Mutating a minibinder against a bacterial RelE/ParE family toxin

The starting design is a 68-residue, three-helix minibinder that lays its first helix across a toxin of the RelE/ParE family, from a bacterial type II toxin-antitoxin system.

Target sequence: MKLEISDIAKENLKKFNKKDYTKIKEKLIYLCDNYEIIKDSKNITSLVNFSNFYRYRISSDIRAVFQIKDDKITILILKIGHRKDIYK

Starting design: SRVRAEKIRIKSRLLDYLEVIADRGLTSIGRRILAAVEEDDLGRLRRRYRSLRRELRRAVAEQEAAAQ

In silico complex, binder last:
């Protein structure tokens, strides 16, 4: 599949140190190269009631939200970050 | 620019809400968040953000009250 990084995710990436940035890049490439194999794995969770939106666990603390675009061959990374409790 | 950076910051916060909303089944708020992320005008984006944040807090409080 093709990988696209949104402007939001590009800005998110600037905030990670070099080690985490390298790991994130490797995991995103792995996601695109292996999507059909790993789509049902425990590291990918669909966002319930939002078809084509998913959460991908990169590490214990880092995750990405991604969309599969309408062409069905493009993974668009929407955001990359840490788990947050933001409604308080 | 400062405008572009502010829009990105707000949209990133909206996408953080999307994960919470999905975990809680708040589908109508989630659809409005996805629409708000497409907003290009900073003023309209700020207004949508404030409204959606208020509604999310209200919906979560109602769920918490019902669970008691």
């Amino acid at each position: 599949m093709k990988l696209e990084i949104s402007d939001i995710a590009k800005e998110n990436l600037k905030k990670f140190n070099k080690k985490d940035y390298t790991k994130i890049k490797e995991k995103l490439i792995y996601l695109c190269d292996n999507y059909e194999i790993i789509k049902d794995s425990k590291n990918i969770t669909s966002l319930v009631n939002f078809s084509n939106f998913y959460r991908y666990r990169i590490s214990s603390d880092i995750r990405a939200v991604f969309q599969i675009k309408d062409d069905k061959i493009t993974i668009l990374i929407l955001k990359i970050g840490h788990r947050k409790d933001i409604y308080k | 620019s400062r405008v572009r950076a502010e829009k990105i910051r707000i949209k990133s916060r909206l996408l953080d809400y999307l994960e919470v909303i999905a975990d809680r089944g708040l589908t109508s708020i989630g659809r409005r968040i996805l629409a708000a992320v497409e907003e290009d005008d900073l003023g309209r984006l700020r207004r949508r953000y404030r409204s959606l944040r208020r509604e999310l807090r209200r919906a979560v409080a109602e769920q918490e009250a019902a669970a008691q």

Binder residues I8, K11 and L15 rest against target I8, while binder L18 and A22 meet the target's loop residues L47 and F50. The binder's acidic D16, E19 and D23 form salt bridges in a basic patch made of target R55, K79 and K84. All structures and effects on binding described here are computational judgments, not measurements. Each design is compared with the baseline, the best design so far.

1. Q: What do L15A in helix 1 and T27N in helix 2 do? A: They are predicted to be harmful. Alanine loses the leucine's packing against target I8, L78 and K79, probably leaving a hydrophobic gap. Asparagine gives up only a faint touch on target N49 and F50.

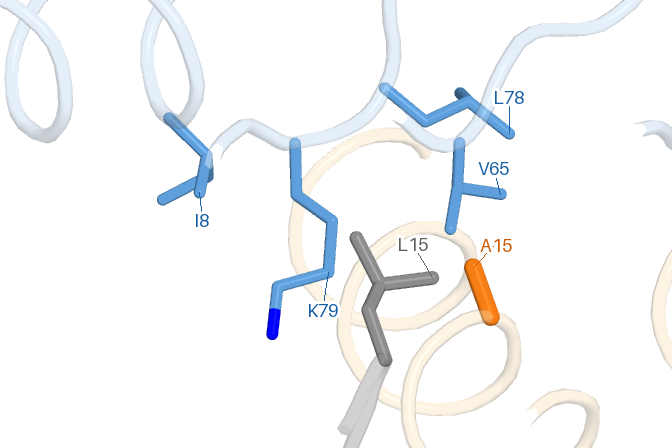
L15A, with the old side chain gray, the new one orange, and target I8, V65, L78 and K79 blue. Each close-up shows one of several predicted models, with close polar atoms joined by dashes; some don't hold up in repeat predictions, and the text doesn't count them.

2. Q: How does a design with D16P, R24F and L34K fare? A: It shows a large predicted loss. The original residues pair with target K79 and K84, hydrogen-bond to Y87 and cover F53, respectively. The variant cannot be placed reliably. Proline may distort helix 1, and lysine may suit the hydrophobic surface poorly.

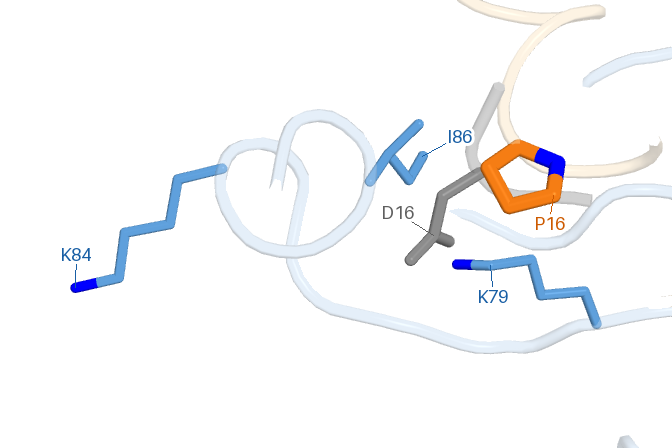
D16P beside target K79, K84 and I86.

3. Q: What follows from E19Y and A22M, both in helix 1? A: They are predicted to diminish binding, and the binder's position becomes uncertain. Tyrosine lacks the charge with which E19 bridges target R55 and K79, while methionine may crowd the spot where A22 meets target L47 and F50. Either could be responsible.

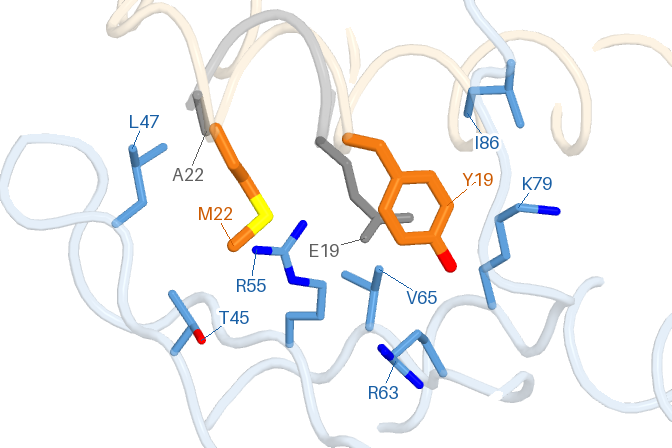
E19Y and A22M among target L47, R55, V65 and K79.

4. Q: What happens with R24V and L34V? A: The pair is predicted to be harmless but no improvement, so the baseline stays. Position 24 loses its hydrogen bond to target Y87, and nearby packing on target I86 and Y87 thins. V34 keeps target F53 and adds V48, which may compensate.

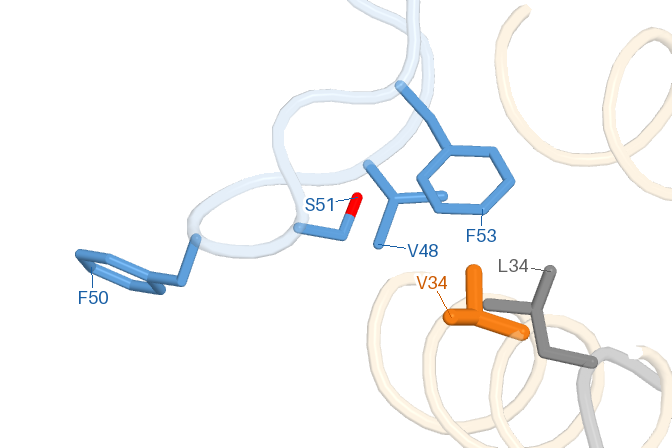
L34V near target V48, F50 and F53.

5. Q: How do I8Y and L18M in helix 1 affect the design? A: The result is a predicted loss. In the baseline, binder I8 sits against target I8 and E11, and binder L18 against target L47 and F50. A bulky ring or a more flexible chain may fit less well, but there is no dependable pose to check.

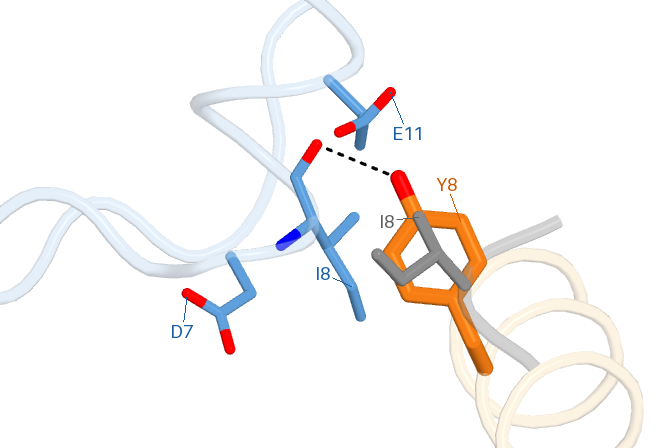
Binder I8Y facing target D7, I8 and E11.

6. Q: What about K11Y, D16M and A22L along helix 1? A: They are predicted to be very harmful, and no trustworthy pose emerges. K11Y alters a contact with target I8, D16M removes the charge facing target K79 and K84, and A22L adds bulk at target L47 and F50. Crowding is again plausible, though the effects cannot be separated.

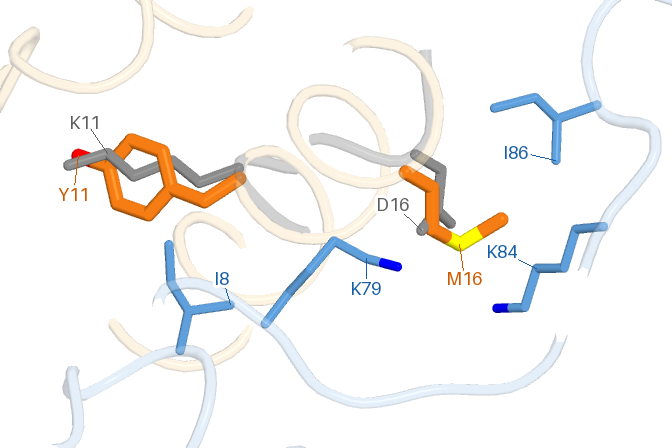
D16M and K11Y laid onto the baseline pose, with target I8, K79, K84 and I86.

7. Q: What comes of D16N and T27P? A: They are predicted to boost binding and become the baseline. Neutral N16 only grazes target K79 and K84, so the aspartate's salt bridges appear dispensable here. P27 has no lasting target contact, though proline may suit the start of helix 2. Elsewhere, binder Y17 gains a hydrogen bond to the backbone of target K88, while binder R24 loses its bond to target Y87. These contacts do not clearly explain the gain.

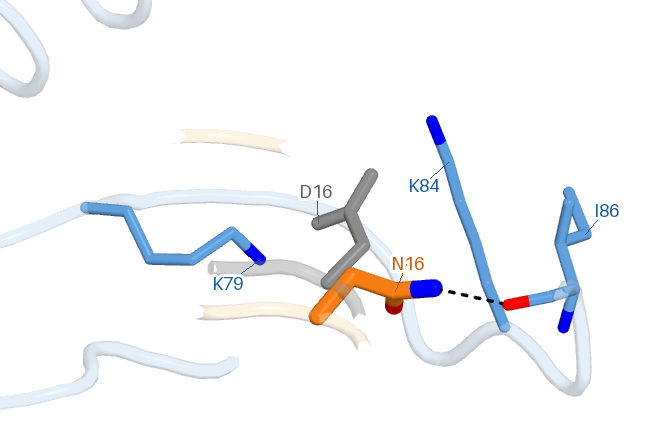
D16N with target K79, K84 and I86.

8. Q: What is the effect of L34I in helix 2 and R53K in helix 3? A: It is a predicted gain, and both carry forward. Isoleucine covers target V48 and F53 as leucine does in the baseline, and binder L18 now reaches F53 too. K53 drops the arginine's contact with target K88. A snugger hydrophobic cluster is a possible reason, but neither mutation is tested alone.

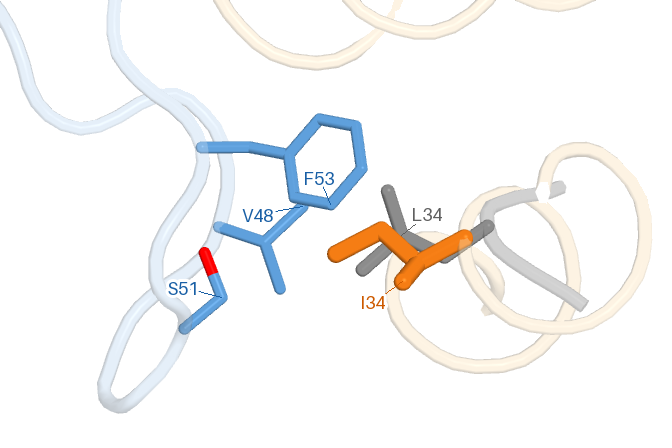
L34I next to target V48, S51 and F53.

9. Q: Where do N16D, I21A and P27V lead? A: Together they are predicted to be helpful, giving a new baseline. The restored aspartate pairs with target K79 and leans on K84. A21 brushes target F50 instead of V48, and V27 packs against target N49. The binder also shifts, bringing its I8, K11 and S12 against target E11, I8 and N12, respectively. The gain may come from this reseating as a whole.

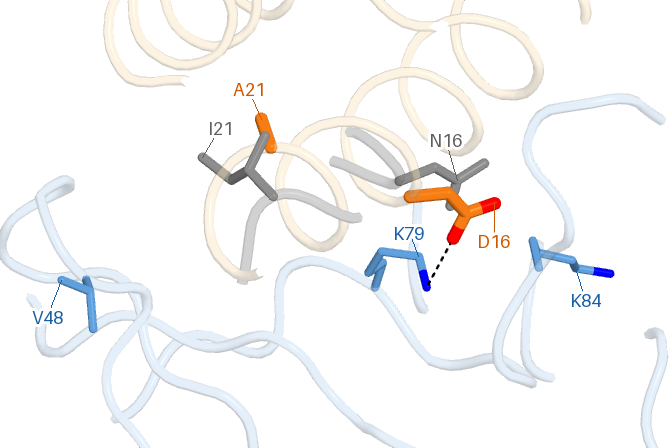
N16D and I21A with target V48, K79 and K84.

10. Q: How does the design respond to A21W and V27M? A: They are predicted to diminish binding sharply. Tryptophan finds no stable partner, although M27 still meets target N49. The binder moves, and its K11 and S12 let go of target I8 and N12, suggesting that the added bulk unseats helix 1.

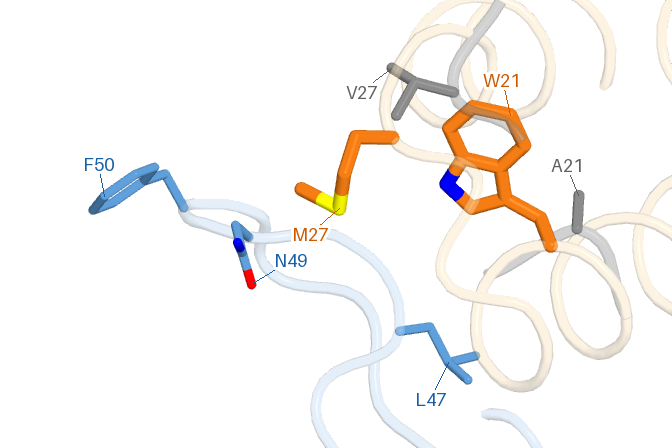
V27M and A21W near target L47, N49 and F50.

11. Q: What do R13Q, L26Y and V60I bring? A: They bring a predicted loss. Glutamine lacks R13's hydrogen bond to the backbone of target K88, and loop position 26 only skims target F50 either way. In helix 3, I60 trades packing on target I86 for a light touch on Y87, and binder R57 loses contacts with both. The hold on the target's tail seems to loosen.

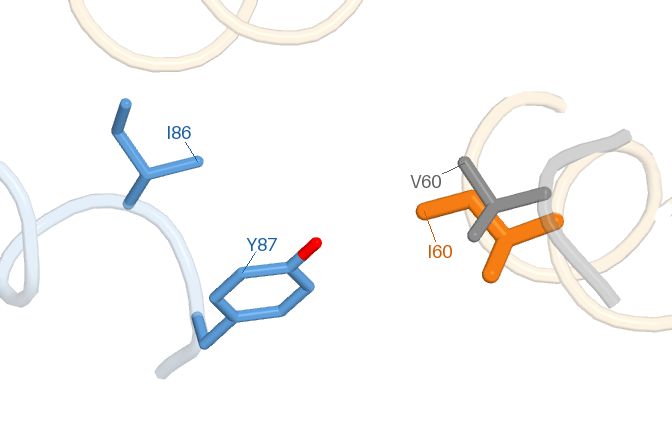
V60I beside target I86 and Y87.

12. Q: What happens when R4Y, S12W and D23W put aromatic rings on helix 1? A: The predicted loss is large. Salt bridges to target D7 and R55 and a hydrogen bond to target N12 disappear. The rings all find packing: Y4 on target D7, W12 on target I8, N12 and K79, and W23 on target Y87. That apparently cannot replace matched polar partners, and binder Y17 and R57 also lose target I86.

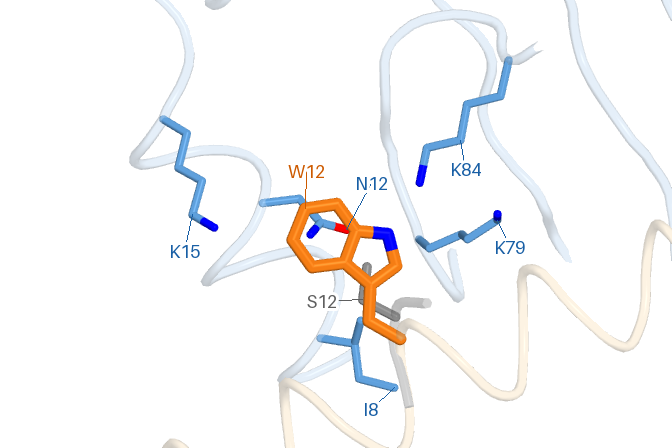
S12W among target I8, N12 and K79.

13. Q: How do Y17M in helix 1 and A61L in helix 3 turn out? A: They are predicted to be harmful. Leucine packs against target Y87, which alanine hardly reaches, but methionine forfeits the tyrosine's contact with target I86. Binder K11, S12 and R57 lose contacts as well, which together may outweigh the new packing.

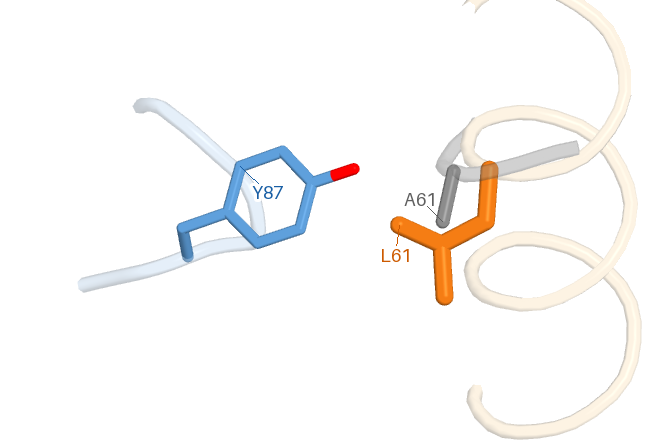
A61L next to target Y87.

14. Q: What results from I34L in helix 2 with Y49L and S51A in helix 3? A: The set is predicted to diminish binding. Position 34 keeps target F50 and F53, and the other two make no consistent target contact before or after, so direct contacts explain little. Binder R57 slips off target I86, perhaps through altered packing between the helices.

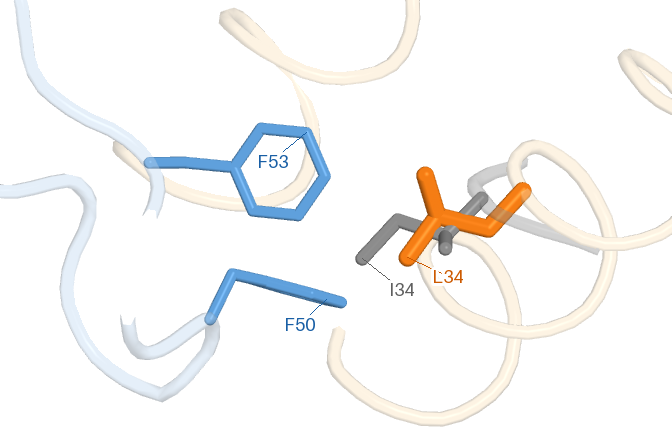
I34L against target F50 and F53.

15. Q: What is the outcome of A22F and A61V? A: A large loss is predicted. Phenylalanine meets target T45 and L47 rather than L47 and F50, and V61 loses alanine's slight touch on target Y87. Binder I8, K11 and S12 all shed contacts, as though the ring levers helix 1 out of place.

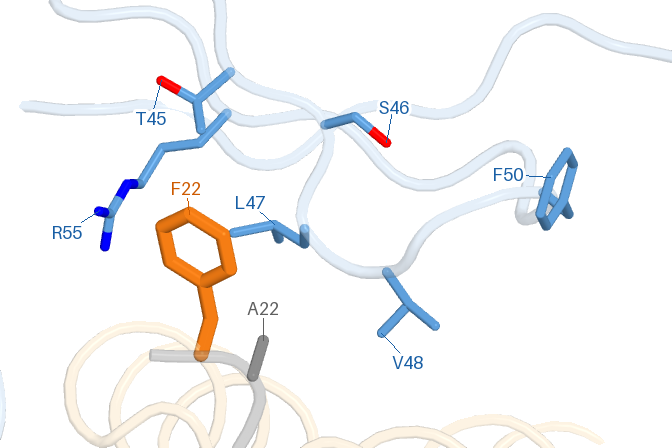
A22F among target T45, L47, F50 and R55.

16. Q: How does a design with D16Y and E19R compare? A: It is predicted to be very harmful, and its placement is unreliable. Both acids that pair with target K79 are gone, along with E19's bridge to target R55. Arginine puts a positive charge at this basic patch, where repulsion is likely.

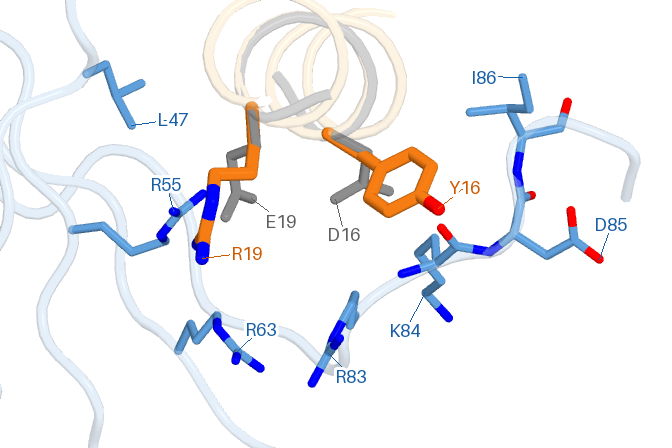
E19R and D16Y laid onto the baseline pose, with target R55, R63, K84 and I86.

The best overall is design 9, which carries I21A, T27V, L34I and R53K. It shows a large predicted gain over the start, with a confidently modelled interface.

Final design: SRVRAEKIRIKSRLLDYLEVAADRGLVSIGRRIIAAVEEDDLGRLRRRYRSLKRELRRAVAEQEAAAQ

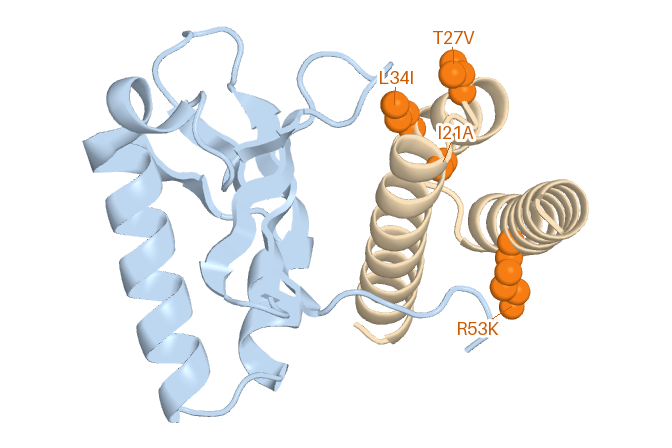
The final complex, with the target pale blue, the binder pale orange and side chains that differ from the start as orange spheres.

The predictions favor a binder whose first helix offers acids to target R55 and K79: E19, D23 and D16, although asparagine is tolerated at 16. Around them they favor hydrophobic residues, with binder I8 on target I8, L15 on target L78, and L18, A22 and I34 on the target's L47, F50 and F53 patch. At the edges, binder R4 and S12 give target D7 and N12 polar partners, V27 meets target N49, and R13, Y17, V20, R57 and V60 hold the target's tail from I86 to K88.

They disfavor enlarging binder A22, trimming L15, removing the charge of E19, and placing tryptophan at 21, proline within helix 1 or aromatic rings in place of its polar pairings. Every design changes several residues at once, so each of these preferences is an inference.